Shaping a minibinder for an Acidianus nucleotidyltransferase

A surface that mixes hydrophobic patches with charged and hydroxyl groups poses a double problem: a binder must cover the patches while replacing the hydrogen bonds that polar groups lose with water. The site on this nucleotidyltransferase from Acidianus is such a surface.

Target sequence: MYNLLDLCSKAKALGYFGSYTREDYVEDLSDINVFAISSDKSLILELGSYGLSPLVISEESFKDLCLKGDPICYYILYDSKIVCGELPKVDFIFTDYTCERLEKSAKSYLKLSYDAYFRQDEVGSLVNSVRALRSLIQFKSCKDKKIIPISDKDVEKTCNELNLKYCDSLSDLLHLKKSKLPITLWSINKLYDIISSEIALDFPKPASE

The starting minibinder, 69 residues long: MKMSEKELETLEKVLDKLESPDEYFKLGENNDEGYGVLSEEEIDKILDEADDEEAAIILADKIASHLYD

In silico complex, binder last:
């Protein structure tokens, strides 16, 4: 068993972020993300050895992410629980890059979903499919309203508020996640069609089942 | 614990070649498609550092997915 307090002296700020801090965390499917504001690279291996998903960056790089409008800054500032230390005093700035990053995330997660599916990683294929559709809706919300919905409930609410035609598909994926049920290739291919209707994809749909 | 012993060994080897955590964070930033997707060249670089190809692929996927759910 690990204790993050043992690492506090190595970081200006250390905490959890993402679904582990929220009620939509799903055990054994969701990652436990830990950020550390630090220049000490040993934290990456230490946190990884605890079974956590580390994000370790220097104070300067964190400030640069926030000025750039990288969603990672937004998540650390607004979707986190601090364990020790204090985050740098910096504001997140919405920029054109913010929405572009969310667009790229949707494409990346879709590709990762296929990759996981074909290596028979049931957890990875489902989780990355959920991430892909969440990112698409976040992208649309970013473009239309400069808002990034965070929780599964907020993403569903935003999907309906934007009158998107694939909100039932989101509900279906979230049901699979909550129920720990596998995703099919047919469903990933449907997700490909949904994402390609909004975003230009640079890879073809893989072979049919 | 989420990472296998082989994945941790691969991670340690990659980190030994880096001077800062920022360099590790940036491994995914240089691919042509942005965050979350590593290029074939970046994957090959990680594979060159690893003794276990499967562990190296899983680590490359983790680096590519700087994002969270």
């Amino acid at each position: 068993m690990y204790n993050l307090l043992d690492l506090c002296s190595k970081a200006k700020a250390l905490g959890y972020f993402g679904s582990y801090t929220r009620e939509d965390y799903v055990e054994d499917l969701s990652d436990i993300n830990v950020f550390a504001i630090s220049s000490d690279k040993s934290l990456i291996l230490e946190l990884g050895s605890y079974g956590l998903s580390p994000l370790v960056i220097s104070e300067e790089s964190f400030k640069d992410l926030c000025l750039k409008g990288d969603p990672i800054c937004y998540y650390i500032l607004y979707d986190s629980k601090i364990v020790c230390g204090e985050l740098p005093k910096v504001d997140f700035i919405f920029t054109d890059y913010t929405c572009e990053r969310l667009e790229k995330s949707a494409k990346s997660y879709l590709k990762l979903s296929y990759d996981a599916y074909f290596r028979q990683d049931e957890v990875g294929s489902l989780v990355n499919s959920v991430r892909a559709l969440r990112s698409l809706i976040q992208f649309k919300s970013c473009k239309d309203k400069k808002i990034i919905p965070i929780s599964d409930k907020d993403v569903e609410k935003t999907c309906n508020e934007l009158n998107l035609k694939y909100c039932d598909s989101l509900s279906d994926l979230l049901h699979l996640k909550k129920s720990k049920l596998p995703i099919t290739l047919w469903s990933i291919n449907k997700l490909y069609d949904i994402i390609s209707s909004e975003i230009a994809l640079d890879f073809p749909k893989p072979a049919s089942e | 614990m989420k990472m296998s012993e082989k994945e941790l060994e691969t991670l340690e080897k990659v980190l030994d070649k880096l001077e800062s955590p920022d360099e590790y964070f940036k491994l995914g930033e240089n691919n042509d498609e942005g965050y979350g997707v590593l290029s074939e060249e970046e994957i090959d670089k990680i594979l060159d550092e690893a003794d276990d190809e499967e562990a190296a692929i899983i680590l490359a996927d983790k680096i590519a997915s700087h994002l969270y759910d």

All structures and binding effects here are computed, not measured. Each round applies its swaps to the running best.

Round 1 makes L27I/A64Y, in binder helices 2 and 4, where neither residue has a steady target contact. What the pair produces is tighter predicted binding, and it is carried forward. Ile27 still lacks a partner, while Tyr64 rests against target Leu55. The pose shifts, binder Met1 forms a backbone hydrogen bond with target Gly51, and binder Glu42 replaces Asp61 in a salt bridge to target Arg119. Either the new packing or the repositioning could explain the gain.

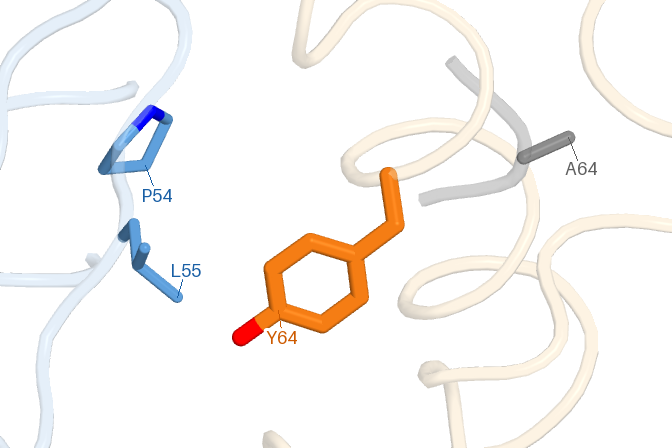
A64Y near target Pro54 and Leu55, with the old binder laid onto the new pose, the old side chain gray, the new one orange and target residues blue. Throughout, dashed lines are the polar contacts of just the one model drawn; the text follows the consensus of the predictions, so the two can differ.

Round 2 tries L18E/G34L in the binder's loops. The Leu18 backbone hydrogen-bonds to target Lys41, and Gly34 grazes target Leu112. Following these swaps, the binder is predicted to bind far more weakly, and both are dropped. No reliable pose emerges, though losing a hydrophobic side chain or a flexible glycine might distort the loops.

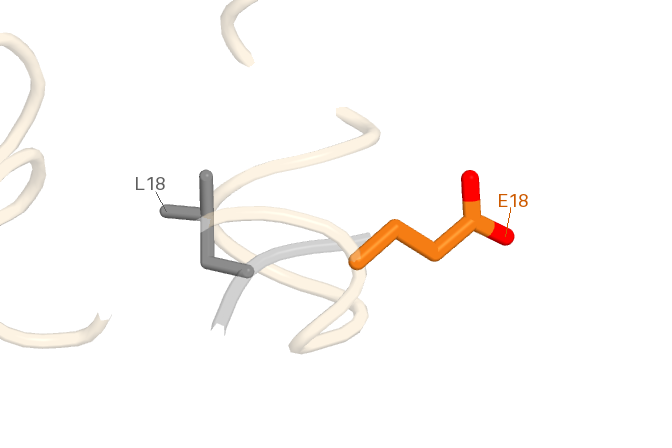
L18E, with no target residue near enough to be drawn.

Round 3 tests L15I/D22N. Binder Leu15, in helix 1, covers target Ile44 and Leu45 and bonds through its backbone to Lys41. Binder Asp22, in helix 2, hydrogen-bonds to target Ser58 and Ser61. Calculations indicate that the pair strongly disfavors complex formation, so it is discarded. Both new residues retain those partners, leaving the loss largely unexplained. Beta-branched isoleucine may suit the helix less well, or neutral asparagine may make weaker hydrogen bonds.

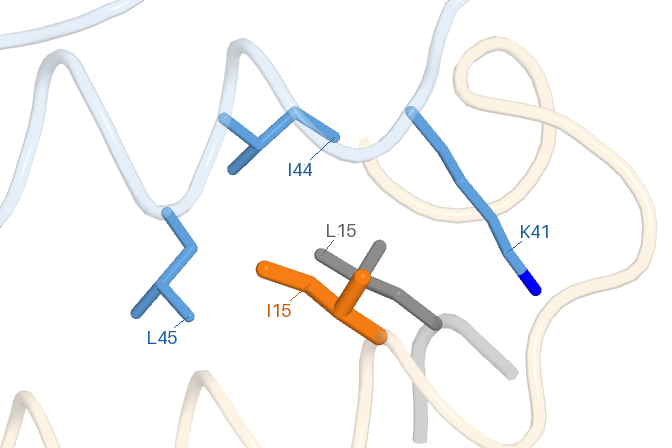
L15I beside target Lys41, Ile44 and Leu45.

Round 4 makes L15K/L67Y, changing the same helix 1 leucine along with loop residue Leu67, which touches target Leu55 and bonds through its backbone to target Asn33. Predicted affinity stands far below that of the running best, which is retained. The binder cannot be placed with confidence. A charge beside target Ile44 and Leu45 is a plausible cost, although the tyrosine may contribute.

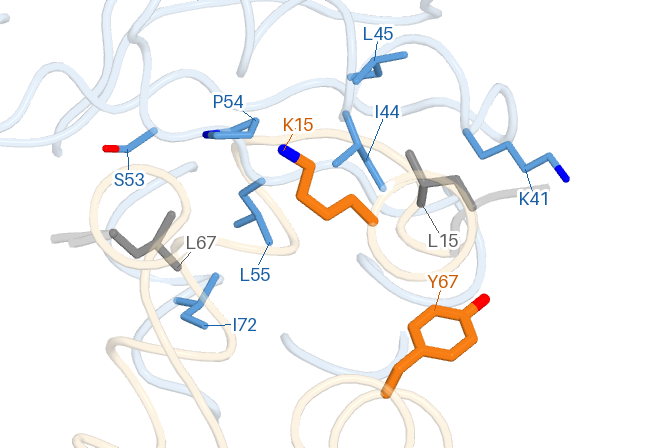
L15K/L67Y laid onto the earlier pose, with target residues including Ile44, Leu45 and Leu55.

Round 5 introduces I63V/D69I. Binder Ile63, in helix 4, lies against target Pro54, and the terminal Asp69 hydrogen-bonds to target Ser30. In silico, these swaps should leave affinity about the same, and neither is kept. Val63 still reaches target Pro54, while Ile69 leans on target Arg131. A slightly smaller branched side chain seems adequate at position 63.

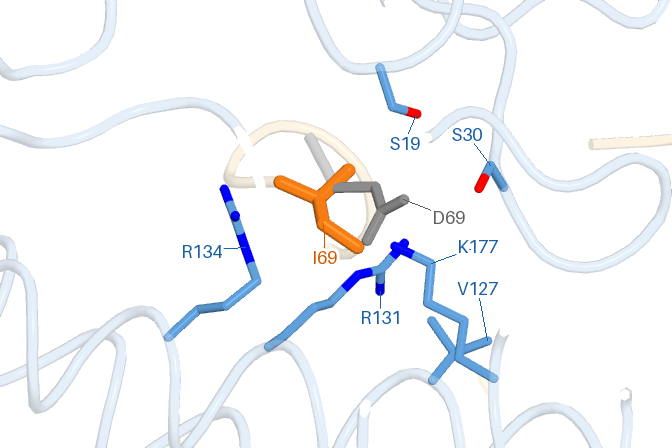
D69I amid target residues including Ser30, Arg131 and Arg134.

Round 6 tries Y24F/Y64T. Binder Tyr24, in helix 2, contacts target Ile44, and Tyr64 contacts target Leu55. The result is tighter modelled binding, and this becomes the running best. Phe24 stays against target Ile44, whereas Thr64 has no lasting contact, so the packing of Tyr64 appears dispensable. A ring without a hydroxyl may better suit the nonpolar isoleucine, but neither swap is tested alone.

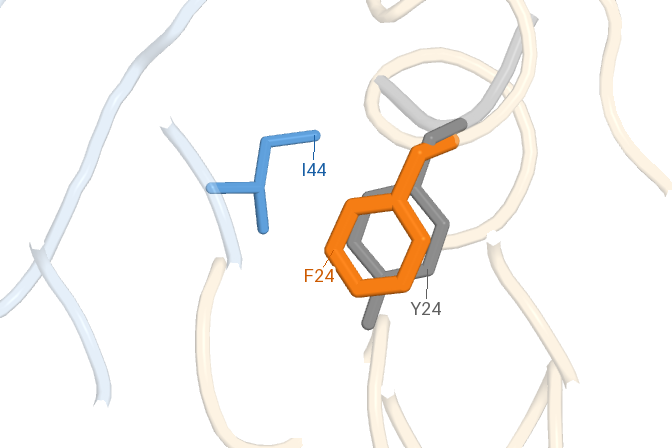
Y24F beside target Ile44.

Round 7 tests H66T/L67W near the binder's C terminus. His66 hydrogen-bonds to target Asp31, and Leu67 now touches target Phe17 and Leu55. With these swaps, the binder is expected to bind about as strongly as before, and the running best stands. Thr66 hydrogen-bonds to target Asn33 and Ser53 instead, while Trp67 additionally reaches target Pro54 and Ile72. The added contacts may merely offset the lost bond.

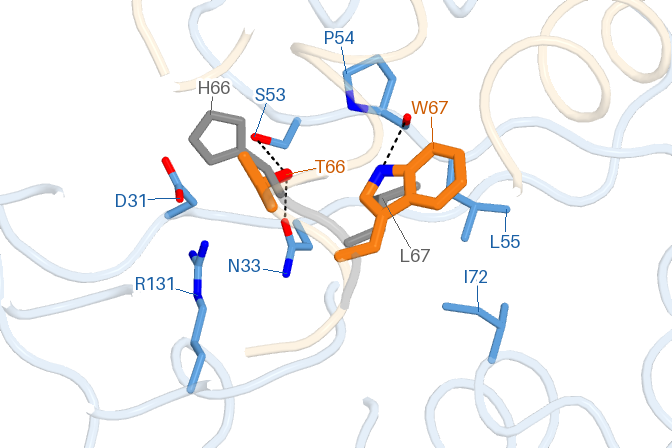
H66T/L67W with target residues including Asp31, Asn33, Pro54 and Leu55.

Round 8 makes L8H/D22T. Binder Leu8, in helix 1, sits against target Leu45 and Ser49, while Asp22 engages the target's Ser58 and Ser61. By calculation, the pair heavily disfavors the complex and is rejected. No dependable pose is available. Histidine may be too polar for the patch, or threonine may fail to reproduce the carboxylate's bonds.

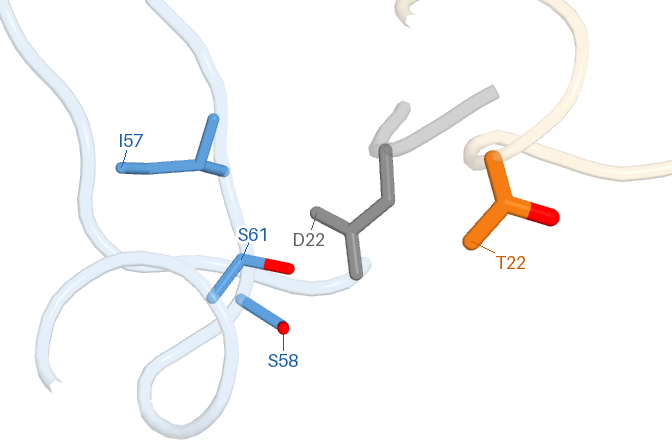
D22T laid onto the earlier pose, near target Ile57, Ser58 and Ser61.

Round 9 introduces V37T/T64A. Val37, in a binder loop, touches target Leu112 and Ala116, while Thr64 has no steady partner. Computed affinity stands above that of the running best, and both swaps are carried forward. Thr37 preserves the packing and adds a hydrogen bond to target Arg119, while Ala64 makes no steady contact. The binder backbone also gains bonds to target Asn33, Arg101 and Arg131. Threonine plausibly helps by combining valine's shape with a hydroxyl, though alanine may also stabilize helix 4.

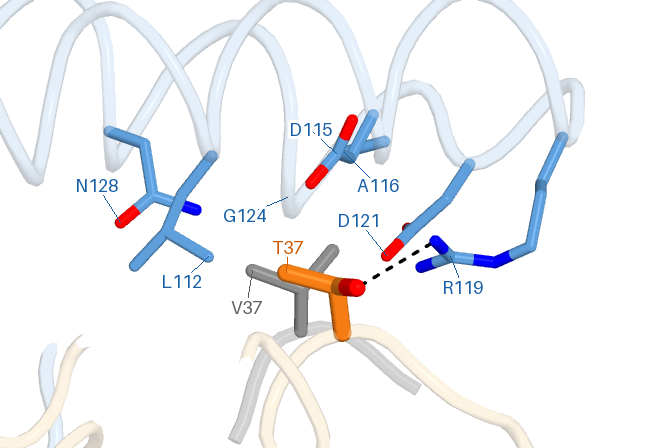
V37T with target residues including Leu112, Ala116 and Arg119.

Round 10 tries L15Y/D69F. Binder Leu15 covers target Ile44 and Leu45, and Asp69 now has no stable partner. In silico, the pair should lower affinity sharply, and it is set aside. Tyr15 no longer reaches target Leu45. Phe69 meets target Phe17, but binder Tyr68 loses that contact. Tyrosine may fit poorly at position 15, and the new terminal ring may compete with its neighbor.

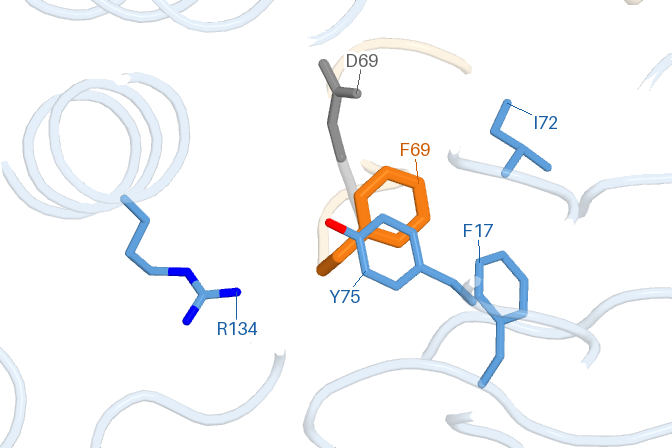
D69F near target Phe17, Ile72, Tyr75 and Arg134, with the old binder laid onto the new pose.

Round 11 changes both ends of the binder with M1L/D69Q. Met1 pairs backbone to backbone with target Gly51, and Asp69 is unengaged. What this produces is essentially unaltered predicted binding, so neither swap is adopted. Leu1 contacts target Asp31 and Leu52, and Gln69 makes a backbone bond to target Ser19, while other contacts lapse, including that from Thr37 to target Arg119. The termini seem to trade contacts with little net effect.

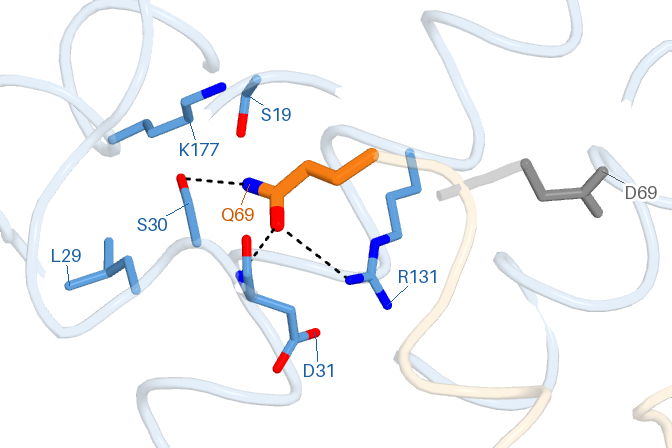
D69Q near target Ser19, Ser30 and Asp31, with the old binder laid onto the new pose.

Round 12 tests L18V/I63A. The binder's Leu18 backbone bonds to target Lys41, and Ile63 rests on target Pro54. Following these swaps, modelled binding is much weaker, and the running best is unchanged. Val18 keeps the backbone bond, but Ala63 only brushes target Ser53 and Pro54, and packing on target Leu45 and Ala116 diminishes elsewhere. Alanine may be too small, or Leu18 may support the binder's own fold.

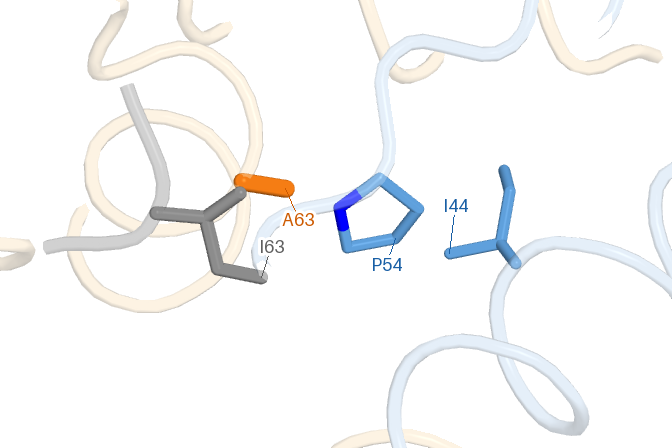
I63A with target Ile44 and Pro54.

Round 13 makes D22P/E29A in binder helix 2. Asp22 bonds to target Ser58 and Ser61, and the Glu29 backbone to target Arg101. Calculations indicate that complex formation is strongly disfavored, and the pair is dropped. The pose is too uncertain to read, but proline has no side-chain group to offer the serines, consistent with a preference for aspartate here.

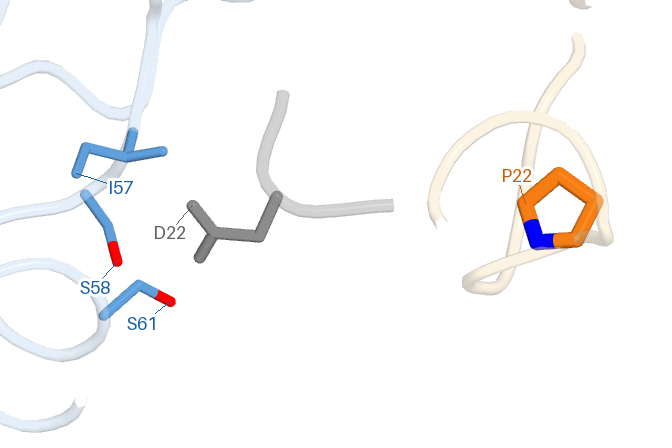
D22P laid onto the earlier pose, beside target Ile57, Ser58 and Ser61.

Round 14 tries L11M/D16Y in binder helix 1. Leu11 lies on target Ile44 and Leu45, and Asp16 skims target Lys41. Expected affinity falls far below that of the running best, so neither swap survives. No trustworthy pose results. Flexible methionine may pack less snugly, or removing a negative charge near the lysine may cost attraction.

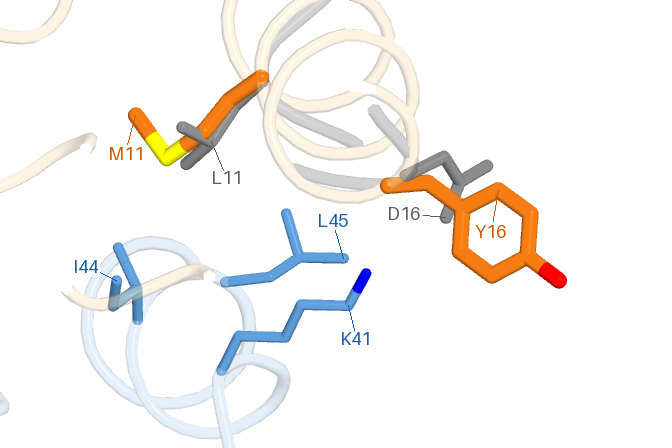
L11M/D16Y laid onto the earlier pose, with target Lys41, Ile44 and Leu45.

Round 15 introduces T37G/H66R. Binder Thr37 contacts target Leu112, Ala116 and Arg119, while His66 bonds to target Asp31 and Asn33. In silico, the pair should lower affinity, and it is not kept. Gly37 bonds to target Arg119 through its backbone but gives up the packing. Arg66 forms a salt bridge with target Asp31, which apparently cannot compensate for that loss and for backbone bonds lost elsewhere.

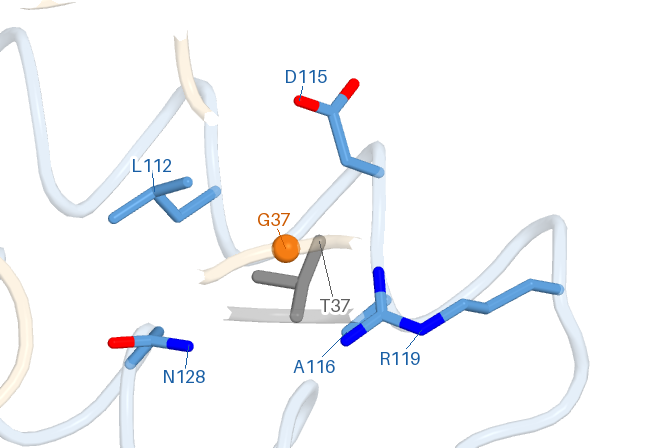
T37G with target residues including Leu112, Ala116 and Arg119.

The overall best is the round 9 design, predicted to bind far better than the start. It carries Y24F/L27I/V37T, with position 64 back at alanine.

Final sequence: MKMSEKELETLEKVLDKLESPDEFFKIGENNDEGYGTLSEEEIDKILDEADDEEAAIILADKIASHLYD

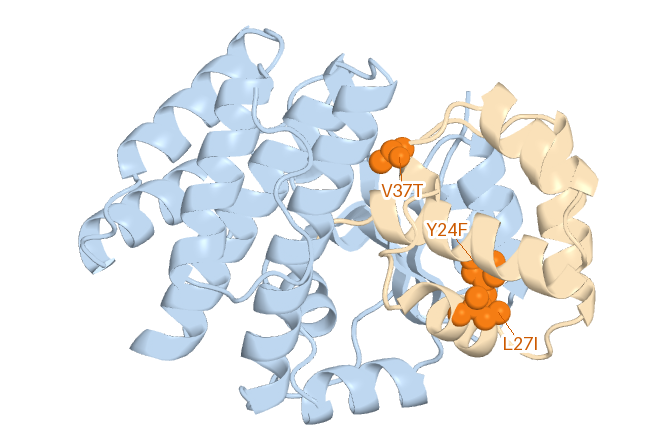
The final complex, with the target pale blue, the binder pale orange and the side chains changed by Y24F/L27I/V37T as orange spheres.

Because swaps come in pairs, the preferences of individual positions remain inferences. The predictions favor a hydrophobic binder face, with leucines at 8, 11 and 15 over the target's Ile44 and Leu45 patch and phenylalanine at 24 beside them. Binder Phe25 and Tyr68, never varied, add aromatic packing around target Leu55 and Phe17, respectively, and a branched hydrophobic residue at 63 suits target Pro54. For the polar groups, they favor aspartate at binder position 22, facing target Ser58 and Ser61, and threonine at 37, which both packs and bonds to target Arg119. They argue against replacing the helix 1 leucines, Leu18 or Asp22, and against trimming position 37 to glycine or 63 to alanine. Extra bulk or new contacts at the binder's ends bring no predicted benefit.